The target was a DUF1566 domain-containing protein from Acinetobacter.

Target sequence: MSNIGINELDQGIWTDPNTGLIWARISIGQEWINGQCIGDAQEFNWDDANHACQGFRLAGFSDWRLPTREELETIKDGCYPEKMLFQPQGDSRVYWSSSVNDCNVDTAWYVHFGNDYSHPYYKYNDTFYVRAVR

Starting nanobody, numbered sequentially along the chain: QVQLQESGGGLVQAGGSLRLSCAASGTISNFFEMGWYRQAPGKEREFVATIIGEGATYYADSVKGRFTISRDNAKNTVYLQMNSLKPEDTAVYYCAVSEGGRAATYYWGQGTQVTVSS

This is the structural model for those sequences.
């Protein structure tokens, strides 16, 4: 969906036409200024990732959340999400999902965009990036 | 610091096999992830396979069923057994390792050439 008069891309968001989800074009820690992504993405442990989404504000929206594993996987395979949202420097683009691993609740799933897989990891040990969705 | 030494590349006829090795040296052990990428002339580097922790493996669709990744943690070494090789597998193969679940940092090898002739 597009809005007449304002290009959502210029507002730092993107609506995936296949899912209807609205994605932040920046990772949390970056800013959208004058049509450009500025600054470095911040890494979070899993609990902090959820809290960061609750406090995240972009394009007039305040109802951002951490995406599920399945939702993140929808933006791996097209030319739109990777090329439009963020061109990270470095070889790994690993993002937390809100999905807890049913087999070990101390872990939650992450999605590795560079290598196109997901895997559970401990919620508290290390940090990953966050891409908010609504 | 981590230094990566790939070996096992070479020239092989289609249908043949090669085994790549990558030994990591330095003060770091227990890499969270060890993997392989490849780059053919004129193409972007692409993911081939990775092994996480003690055994979870993931493969690019183009190599599933033909390639097998494994690791020997005592030697800090990752292997790629490549069977049923095709000319499309011709590329420089790079080893990559990550020491933790951190989002941004791999250590990379210098690469080893694999050439598959028809």
């Amino acid at each position: 969906m597009s809005n007449i008069g304002i290009n959502e891309l210029d507002q730092g968001i993107w609506t995936d036409p296949n899912t209807g989800l609205i994605w932040a074009r920046i990772s949390i820690g970056q800013e959208w200024i004058n049509g450009q992504c500025i600054g470095d993405a911040q890494e979070f442990n899993w609990d902090d990732a959820n809290h960061a989404c609750q406090g995240f504000r972009l394009a007039g929206f305040s109802d951002w959340r951490l995406p599920t594993r399945e939702e993140l996987e929808t933006i791996k395979d097209g030319c739109y999400p990777e090329k439009m949202l963020f061109q990270p420097q470095g070889d790994s683009r690993v993002y937390w999902s809100s999905s807890v691993n049913d087999c070990n609740v101390d872990t939650a799933w992450y999605v590795h965009f560079g290598n196109d897989y997901s895997h559970p990891y401990y919620k508290y040990n290390d940090t990953f990036y966050v891409r908010a969705v609504r | 610091q981590v230094q990566l030494q790939e070996s096992g590349g070479g020239l092989v006829q289609a249908g043949g096999s090669l085994r790549l090795s990558c030994a990591a040296s330095g003060t770091i052990s227990n890499f969270f992830e060890m993997g392989w990428y490849r780059q053919a002339p004129g193409k972007e580097r692409e993911f081939v396979a990775t092994i996480i922790g003690e055994g979870a493996t993931y493969y690019a669709d183009s190599v599933k069923g033909r390639f097998t990744i494994s690791r020997d943690n005592a030697k800090n070494t990752v292997y790629l057994q490549m069977n049923s090789l095709k000319p499309e597998d011709t590329a420089v193969y790079y080893c990559a390792v990550s020491e933790g679940g951190r989002a941004a940092t791999y250590y990379w090898g210098q690469g080893t050439q694999v050439t598959v002739s028809s």

Every structure and outcome here came from computational prediction, and none from measurement.

The first step made two changes in the binder's CDR3, R102Q and T105S, and the complex was predicted to form less readily than with the starting design. Neither version had a reliable position on the target, so contacts could not explain the drop. The starting design remained the reference, the best so far and the base for the next change.

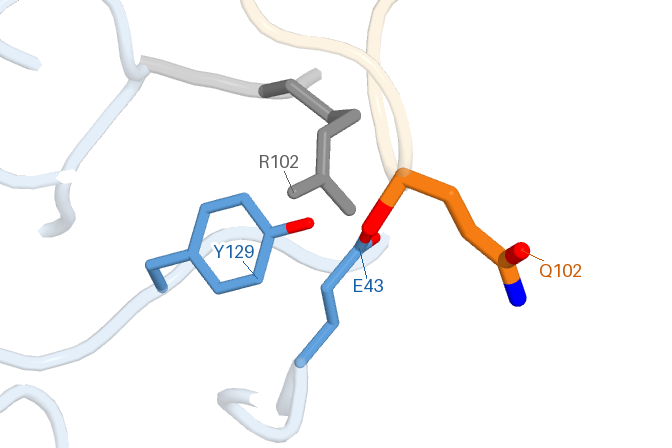
R102Q near target Glu43 and Tyr129, with the old side chain gray, the new one orange and target residues blue. Throughout, dashed lines are the polar contacts of just the one model drawn; a bond that most other predictions lack is treated as absent in the text.

Next came A104L, also in CDR3, whose predicted effect was a large gain in affinity. With alanine here the binder had no dependable placement, whereas Leu104 settled against the target's Val94, Tyr110 and Phe128. Leucine's longer, branched side chain probably reached a hydrophobic patch that a methyl group could not cover. This design became the reference.

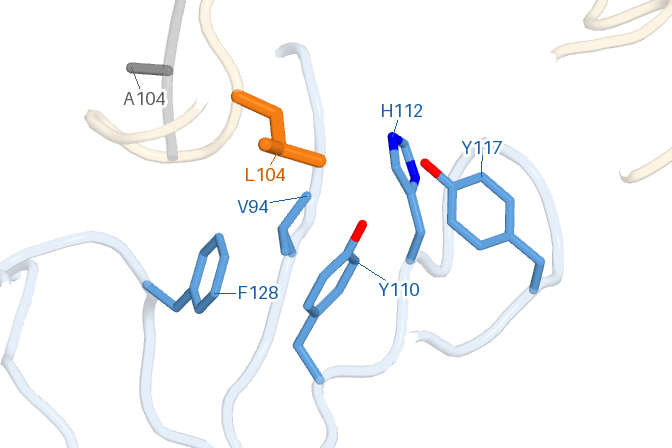
A104L with target Val94, Tyr110, His112, Tyr117 and Phe128.

A56S and Y58F then altered CDR2 together, and on this prediction binding would be much weaker. In the reference, Ala56 grazed the target's His119, while Tyr58 lay against target Tyr117 and hydrogen-bonded to His119 and the backbone of Ser118. The variant could not be placed with confidence. Losing the tyrosine hydroxyl was one possible cause, but the step did not separate the two changes, and the pair was dropped.

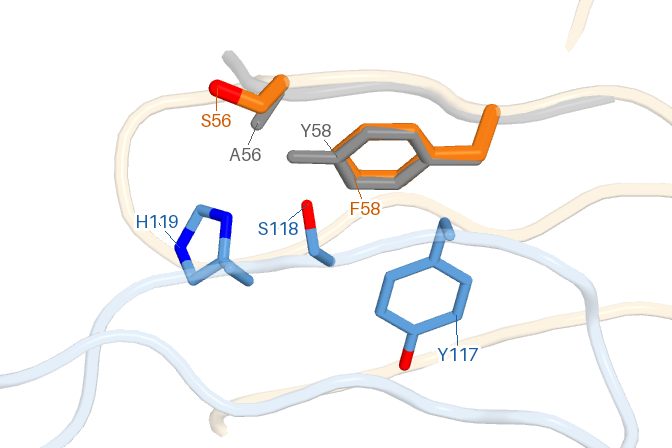
Y58F and A56S overlaid on the reference pose, with target Tyr117, Ser118 and His119.

When Y58F was paired with G100P in CDR3, the modelled complex formed more readily. Phe58 gave up the hydrogen bonds but kept its ring against target Tyr117, so the hydroxyl was dispensable in this setting. Pro100 only brushed target Tyr121 and Asp126, where glycine had brushed Tyr121, though it may have stiffened the loop.

The surrounding interface shifted too. Binder Phe32 traded target His119 for Phe128, and binder Glu33 gained hydrogen bonds to His112 and Asn115. Backbone hydrogen bonds from binder Gly101 to target Tyr121 and from binder Ala103 to target Thr127 disappeared. Neither change could be credited alone, and both entered the reference.

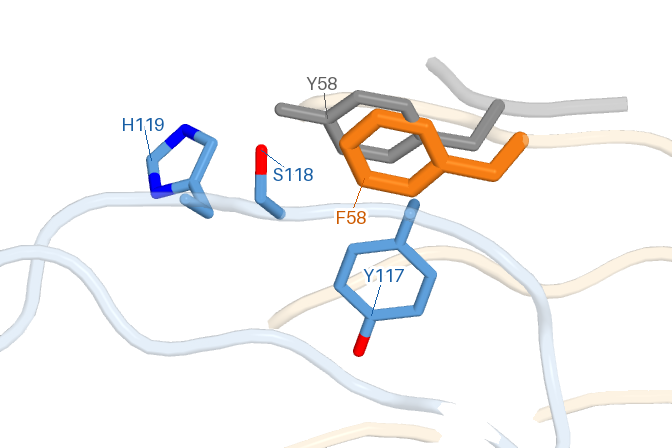
Y58F beside target Tyr117, Ser118 and His119.

For L104G, the predicted effect was a steep fall in affinity. Leu104 had by now nestled among the target's Glu43, Ser92, Val94, Phe128 and Tyr129, and glycine kept only faint contact with Glu43, Ser92 and Tyr129. Binder Ala103 came to rest on Phe128, but farther away binder Glu44 lost its salt bridge to target Lys83, and binder Ile52 and Glu54 slipped off Tyr117 and His119, respectively. The leucine appeared to anchor more than its own loop, and it stayed.

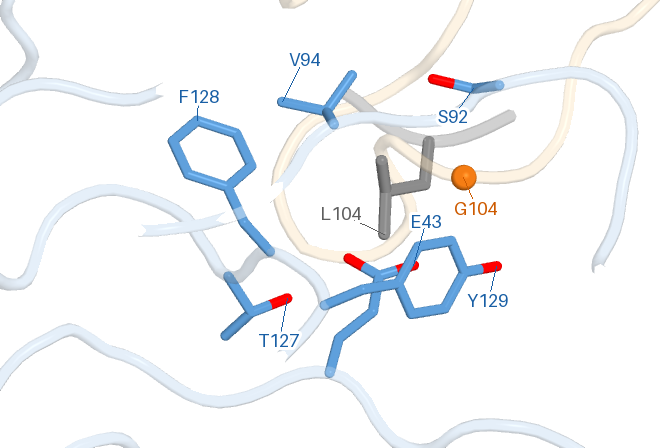
L104G among target Glu43, Ser92, Val94, Phe128 and Tyr129.

With A56S on its own, the model suggested that binding would be essentially no different. Serine skimmed target His119 just as alanine had. The change was not kept, but both halves of the earlier CDR2 pair had now been tolerated in other settings, a reminder that a substitution's effect can depend on the sequence around it.

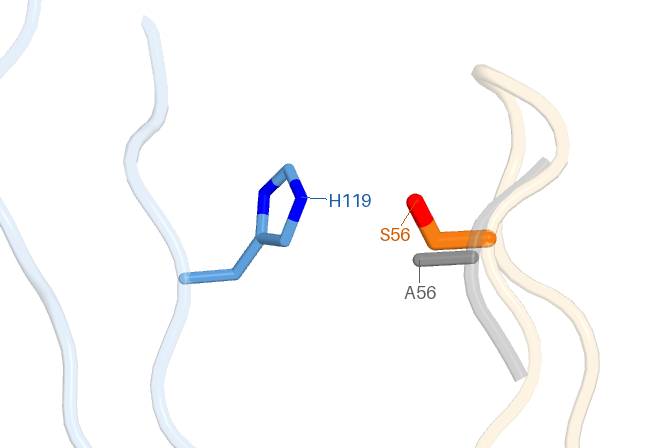
A56S next to target His119.

Upon T50L in CDR2 and G101S in CDR3, the complex was predicted to form far less readily. Thr50 had rested on target Tyr117, and the backbone of Gly101 had hydrogen-bonded to target Asp126. The variant lacked a trustworthy binding position and was set aside. Leucine may have crowded the tyrosine, or serine may have disfavored a loop shape open to glycine.

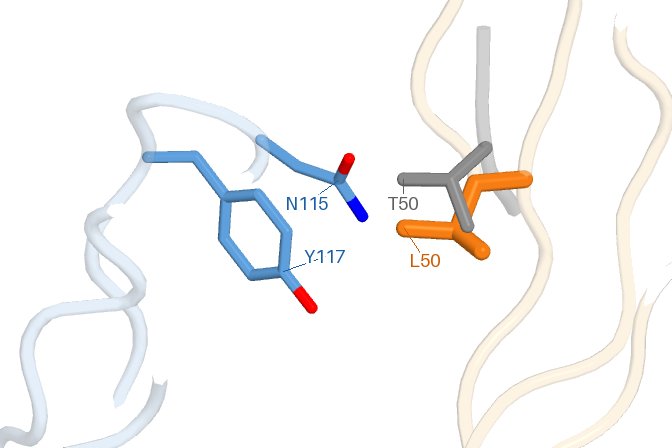
T50L near target Asn115 and Tyr117.

E33D, I52F and R102S, one in each CDR, were together computed to be strongly affinity-reducing. Glu33 had hydrogen-bonded to the target's His112, Asn115 and Tyr117, Ile52 had leaned on Tyr117 and His119, and Arg102 had hardly met Asp126. No clear binding mode remained. Aspartate's shorter reach and phenylalanine's bulk were both plausible causes, and none of the three changes was kept.

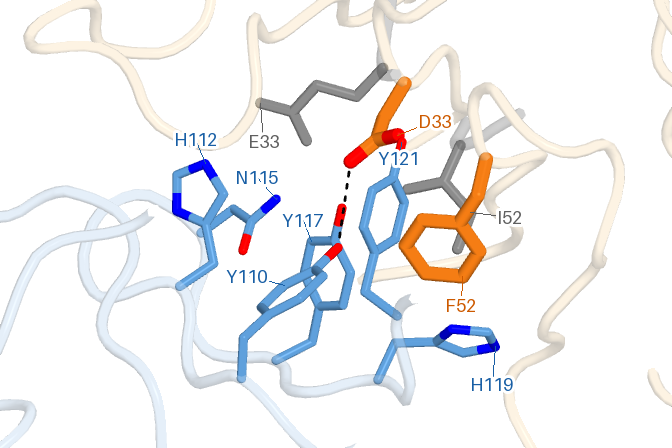
I52F and E33D with target His112, Asn115, Tyr117 and His119.

With E33S and Y106N, the prediction was that binding would be far weaker. In the reference, CDR3's Tyr106 lay against target Ser92 and hydrogen-bonded to His112, a partner it shared with Glu33. The variant's placement was uncertain. Serine and asparagine can both form hydrogen bonds, but they were perhaps too short to reach the same partners. The reference stood.

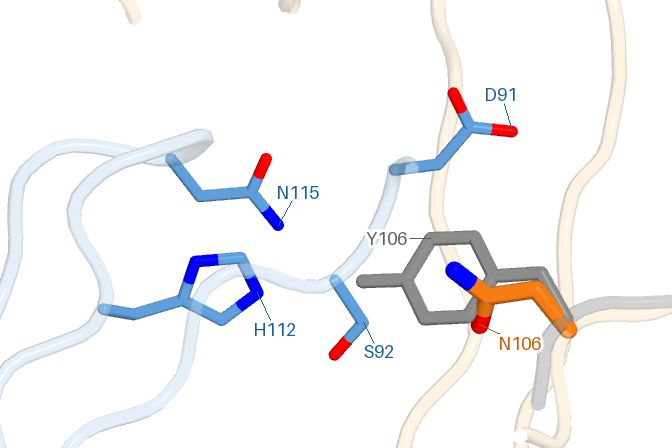
Y106N overlaid on the reference pose, with target Asp91, Ser92, His112 and Asn115.

After F32V, L104Y and Y106D, the modelled complex formed much less readily. CDR1's Phe32 had sat among the target's aromatic Tyr110, Tyr121 and Phe128, and valine offered less surface to them. Tyrosine brought a larger, more polar group to Leu104's patch, while aspartate replaced the Tyr106 ring with a charge. With no credible pose to inspect, the loss could not be assigned to any one change, and all were discarded.

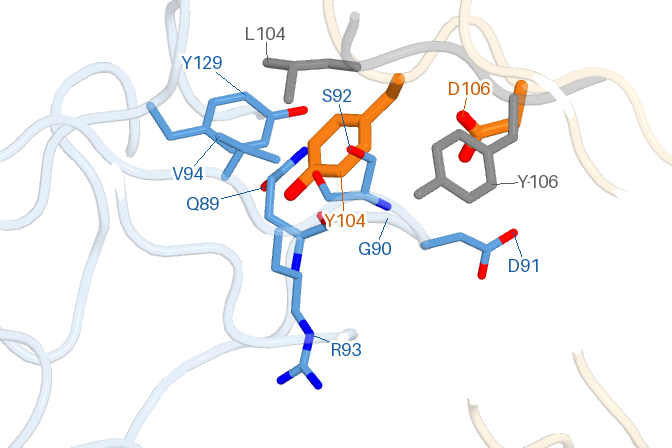
L104Y and Y106D overlaid on the reference pose, near target Asp91, Ser92, Val94 and Tyr129.

The combination of I52P, R102S and L104G was predicted to reduce affinity sharply. The model no longer placed the binder with any certainty, and the reference was retained. Removing Leu104's side chain from target Val94 and Phe128 had already been costly alone and might have sufficed here. Little could therefore be learned about proline in place of Ile52, or serine in place of the peripheral Arg102.

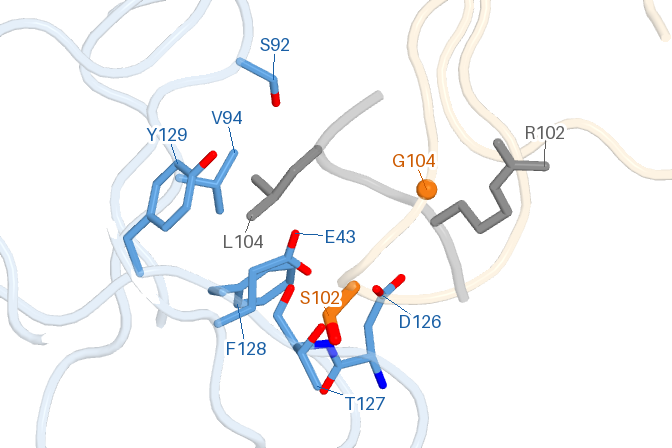
L104G and R102S overlaid on the reference pose, with target Val94, Asp126, Phe128 and Tyr129.

I52L and E54D in CDR2 came with E99Y in CDR3, and on this prediction binding would be stronger. Leu52 kept isoleucine's contacts with target Tyr117 and His119. Glu54 had lain against His119 and Tyr121, whereas the shorter Asp54 formed a hydrogen bond to His119. Tyr99, like the glutamate before it, only brushed target Asp126, but it removed a negative charge near that acidic residue. The new bond or reduced repulsion might have helped, though no change was tested alone. All three joined the reference.

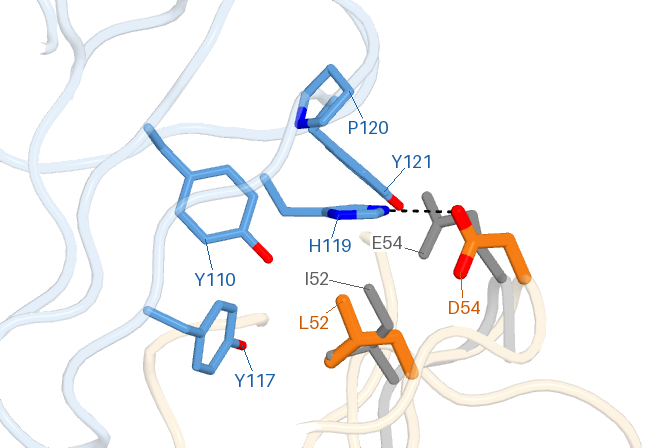
I52L and E54D with target Tyr117, His119 and Tyr121.

Upon N30S in CDR1, the complex was expected to form about as readily as before. Neither asparagine nor serine made lasting contact with the target, which probably explained the indifference. Asn30 stayed.

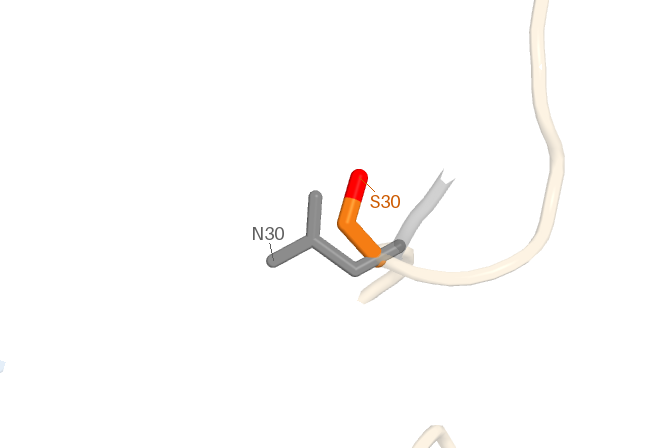
N30S, with no target residue close enough to be drawn.

The computed effect of F32W was a loss of affinity. Phe32 had fitted against target Tyr110, Tyr121 and Phe128, while tryptophan kept Tyr121 and exchanged the others for His119. Binder Glu33 also lost its hydrogen bond to target His112, and binder Phe58 lost its contact with His119. The larger ring system seemed to fit this aromatic cluster less well and to disturb its neighbors, so phenylalanine was retained.

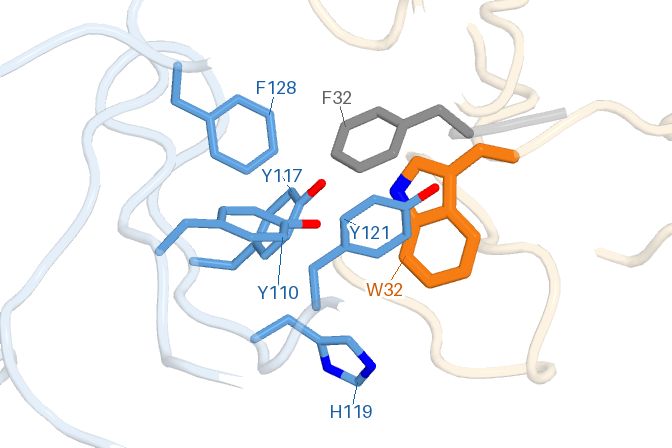
F32W among target Tyr110, Tyr117, His119, Tyr121 and Phe128.

With F32Y, L52Y and A103L, the model indicated that binding would be much weaker. All three enlarged a side chain: Phe32 in the aromatic cluster, Leu52 on target Tyr117 and His119, and Ala103 at the fringe of target Asp126 and Phe128. Crowding was a reasonable guess, but the variant had no well-defined pose in which to check it. The changes were not adopted.

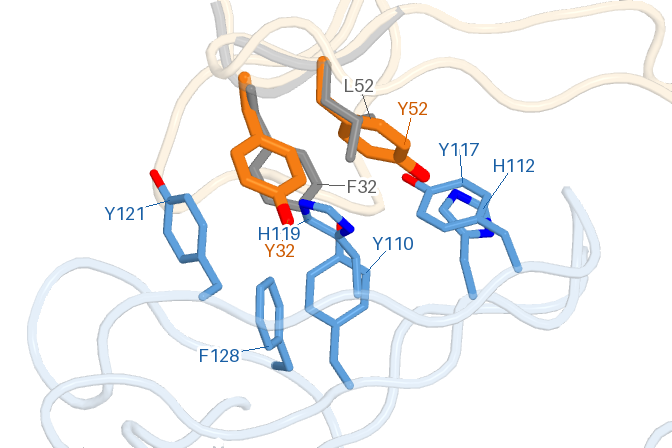
F32Y and L52Y overlaid on the reference pose, with target Tyr110, Tyr117, His119, Tyr121 and Phe128.

After T50A, the predicted complex formed roughly as readily. Alanine gave up threonine's contact with target Tyr117, and binder Glu33 lost its hydrogen bond to target His112. Neither interaction seemed essential, so a contact's presence in a model did not guarantee that it mattered. The reference kept Thr50.

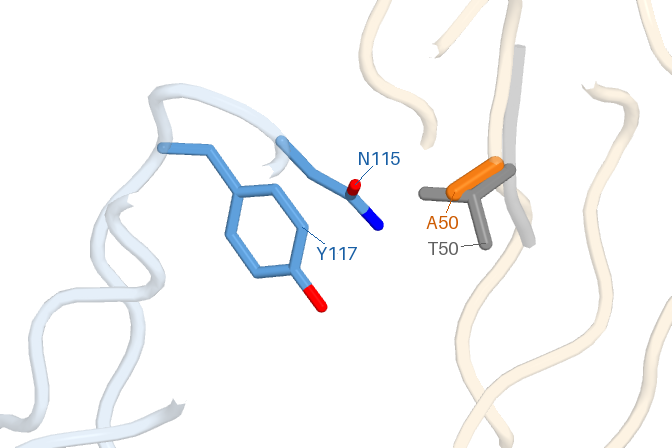
T50A near target Asn115 and Tyr117.

E33L and L104M together were modelled as strongly affinity-reducing. Leucine could not supply Glu33's side-chain hydrogen bonds to target His112, Asn115 and Tyr117. Methionine was hydrophobic, but more flexible than the leucine that had fitted against target Glu43, Val94, Phe128 and Tyr129. The binder's position became unreliable, either change could have been responsible, and both were dropped.

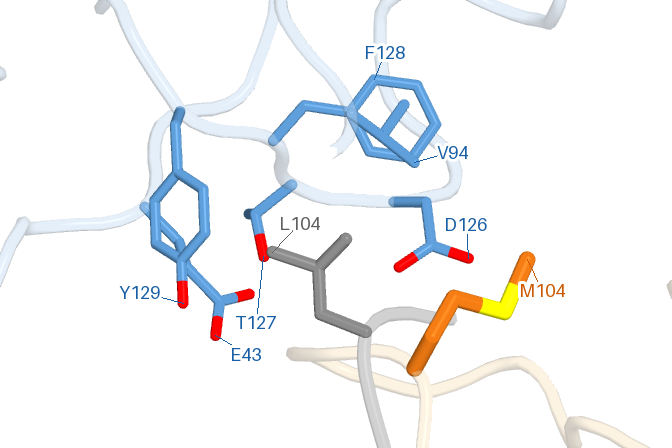
L104M overlaid on the reference pose, with target Glu43, Val94, Phe128 and Tyr129.

The best design overall carried I52L, E54D, Y58F, E99Y, G100P and A104L. It had a confidently modelled interface and was predicted to bind far better than the start.

Final sequence: QVQLQESGGGLVQAGGSLRLSCAASGTISNFFEMGWYRQAPGKEREFVATILGDGATFYADSVKGRFTISRDNAKNTVYLQMNSLKPEDTAVYYCAVSYPGRALTYYWGQGTQVTVSS

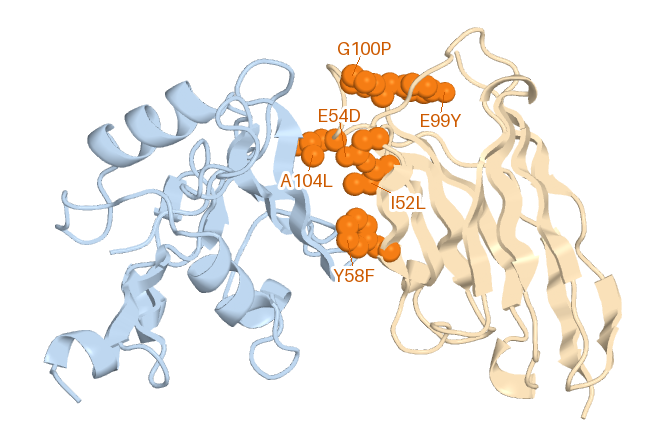
The final complex, with the target pale blue, the binder pale orange and side chains that differ from the start as orange spheres.

Against this target, the predictions most clearly favored hydrophobic side chains of the appropriate size at two binder positions. Leucine at 104 covered the patch around target Val94, Phe128 and Tyr129, where alanine and glycine did far worse. Phenylalanine at 32 suited target Tyr110, Tyr121 and Phe128 better than tryptophan. In CDR2, the favored design laid an aliphatic residue at 52 and an aromatic ring at 58 against target Tyr117 and His119, with Asp54 hydrogen-bonding to His119.

The polar contacts also called for reach, or so the models suggested. Binder Glu33 bonded to target His112, Asn115 and Tyr117, and binder Tyr106 to His112. Every variant replacing either fared much worse, though always with other changes present. Binder framework residues Tyr37 and Phe47 met target Asn115, and the backbone of binder Gly101 bonded to target Asp126, beside a proline at 100 that may have steadied the loop.

Binder positions 30, 50 and 56 tolerated small substitutions. What the predictions argued against was shrinking Leu104 or enlarging Phe32 and, more tentatively, putting a ring at 52 or stripping the long polar side chains from 33 and 106.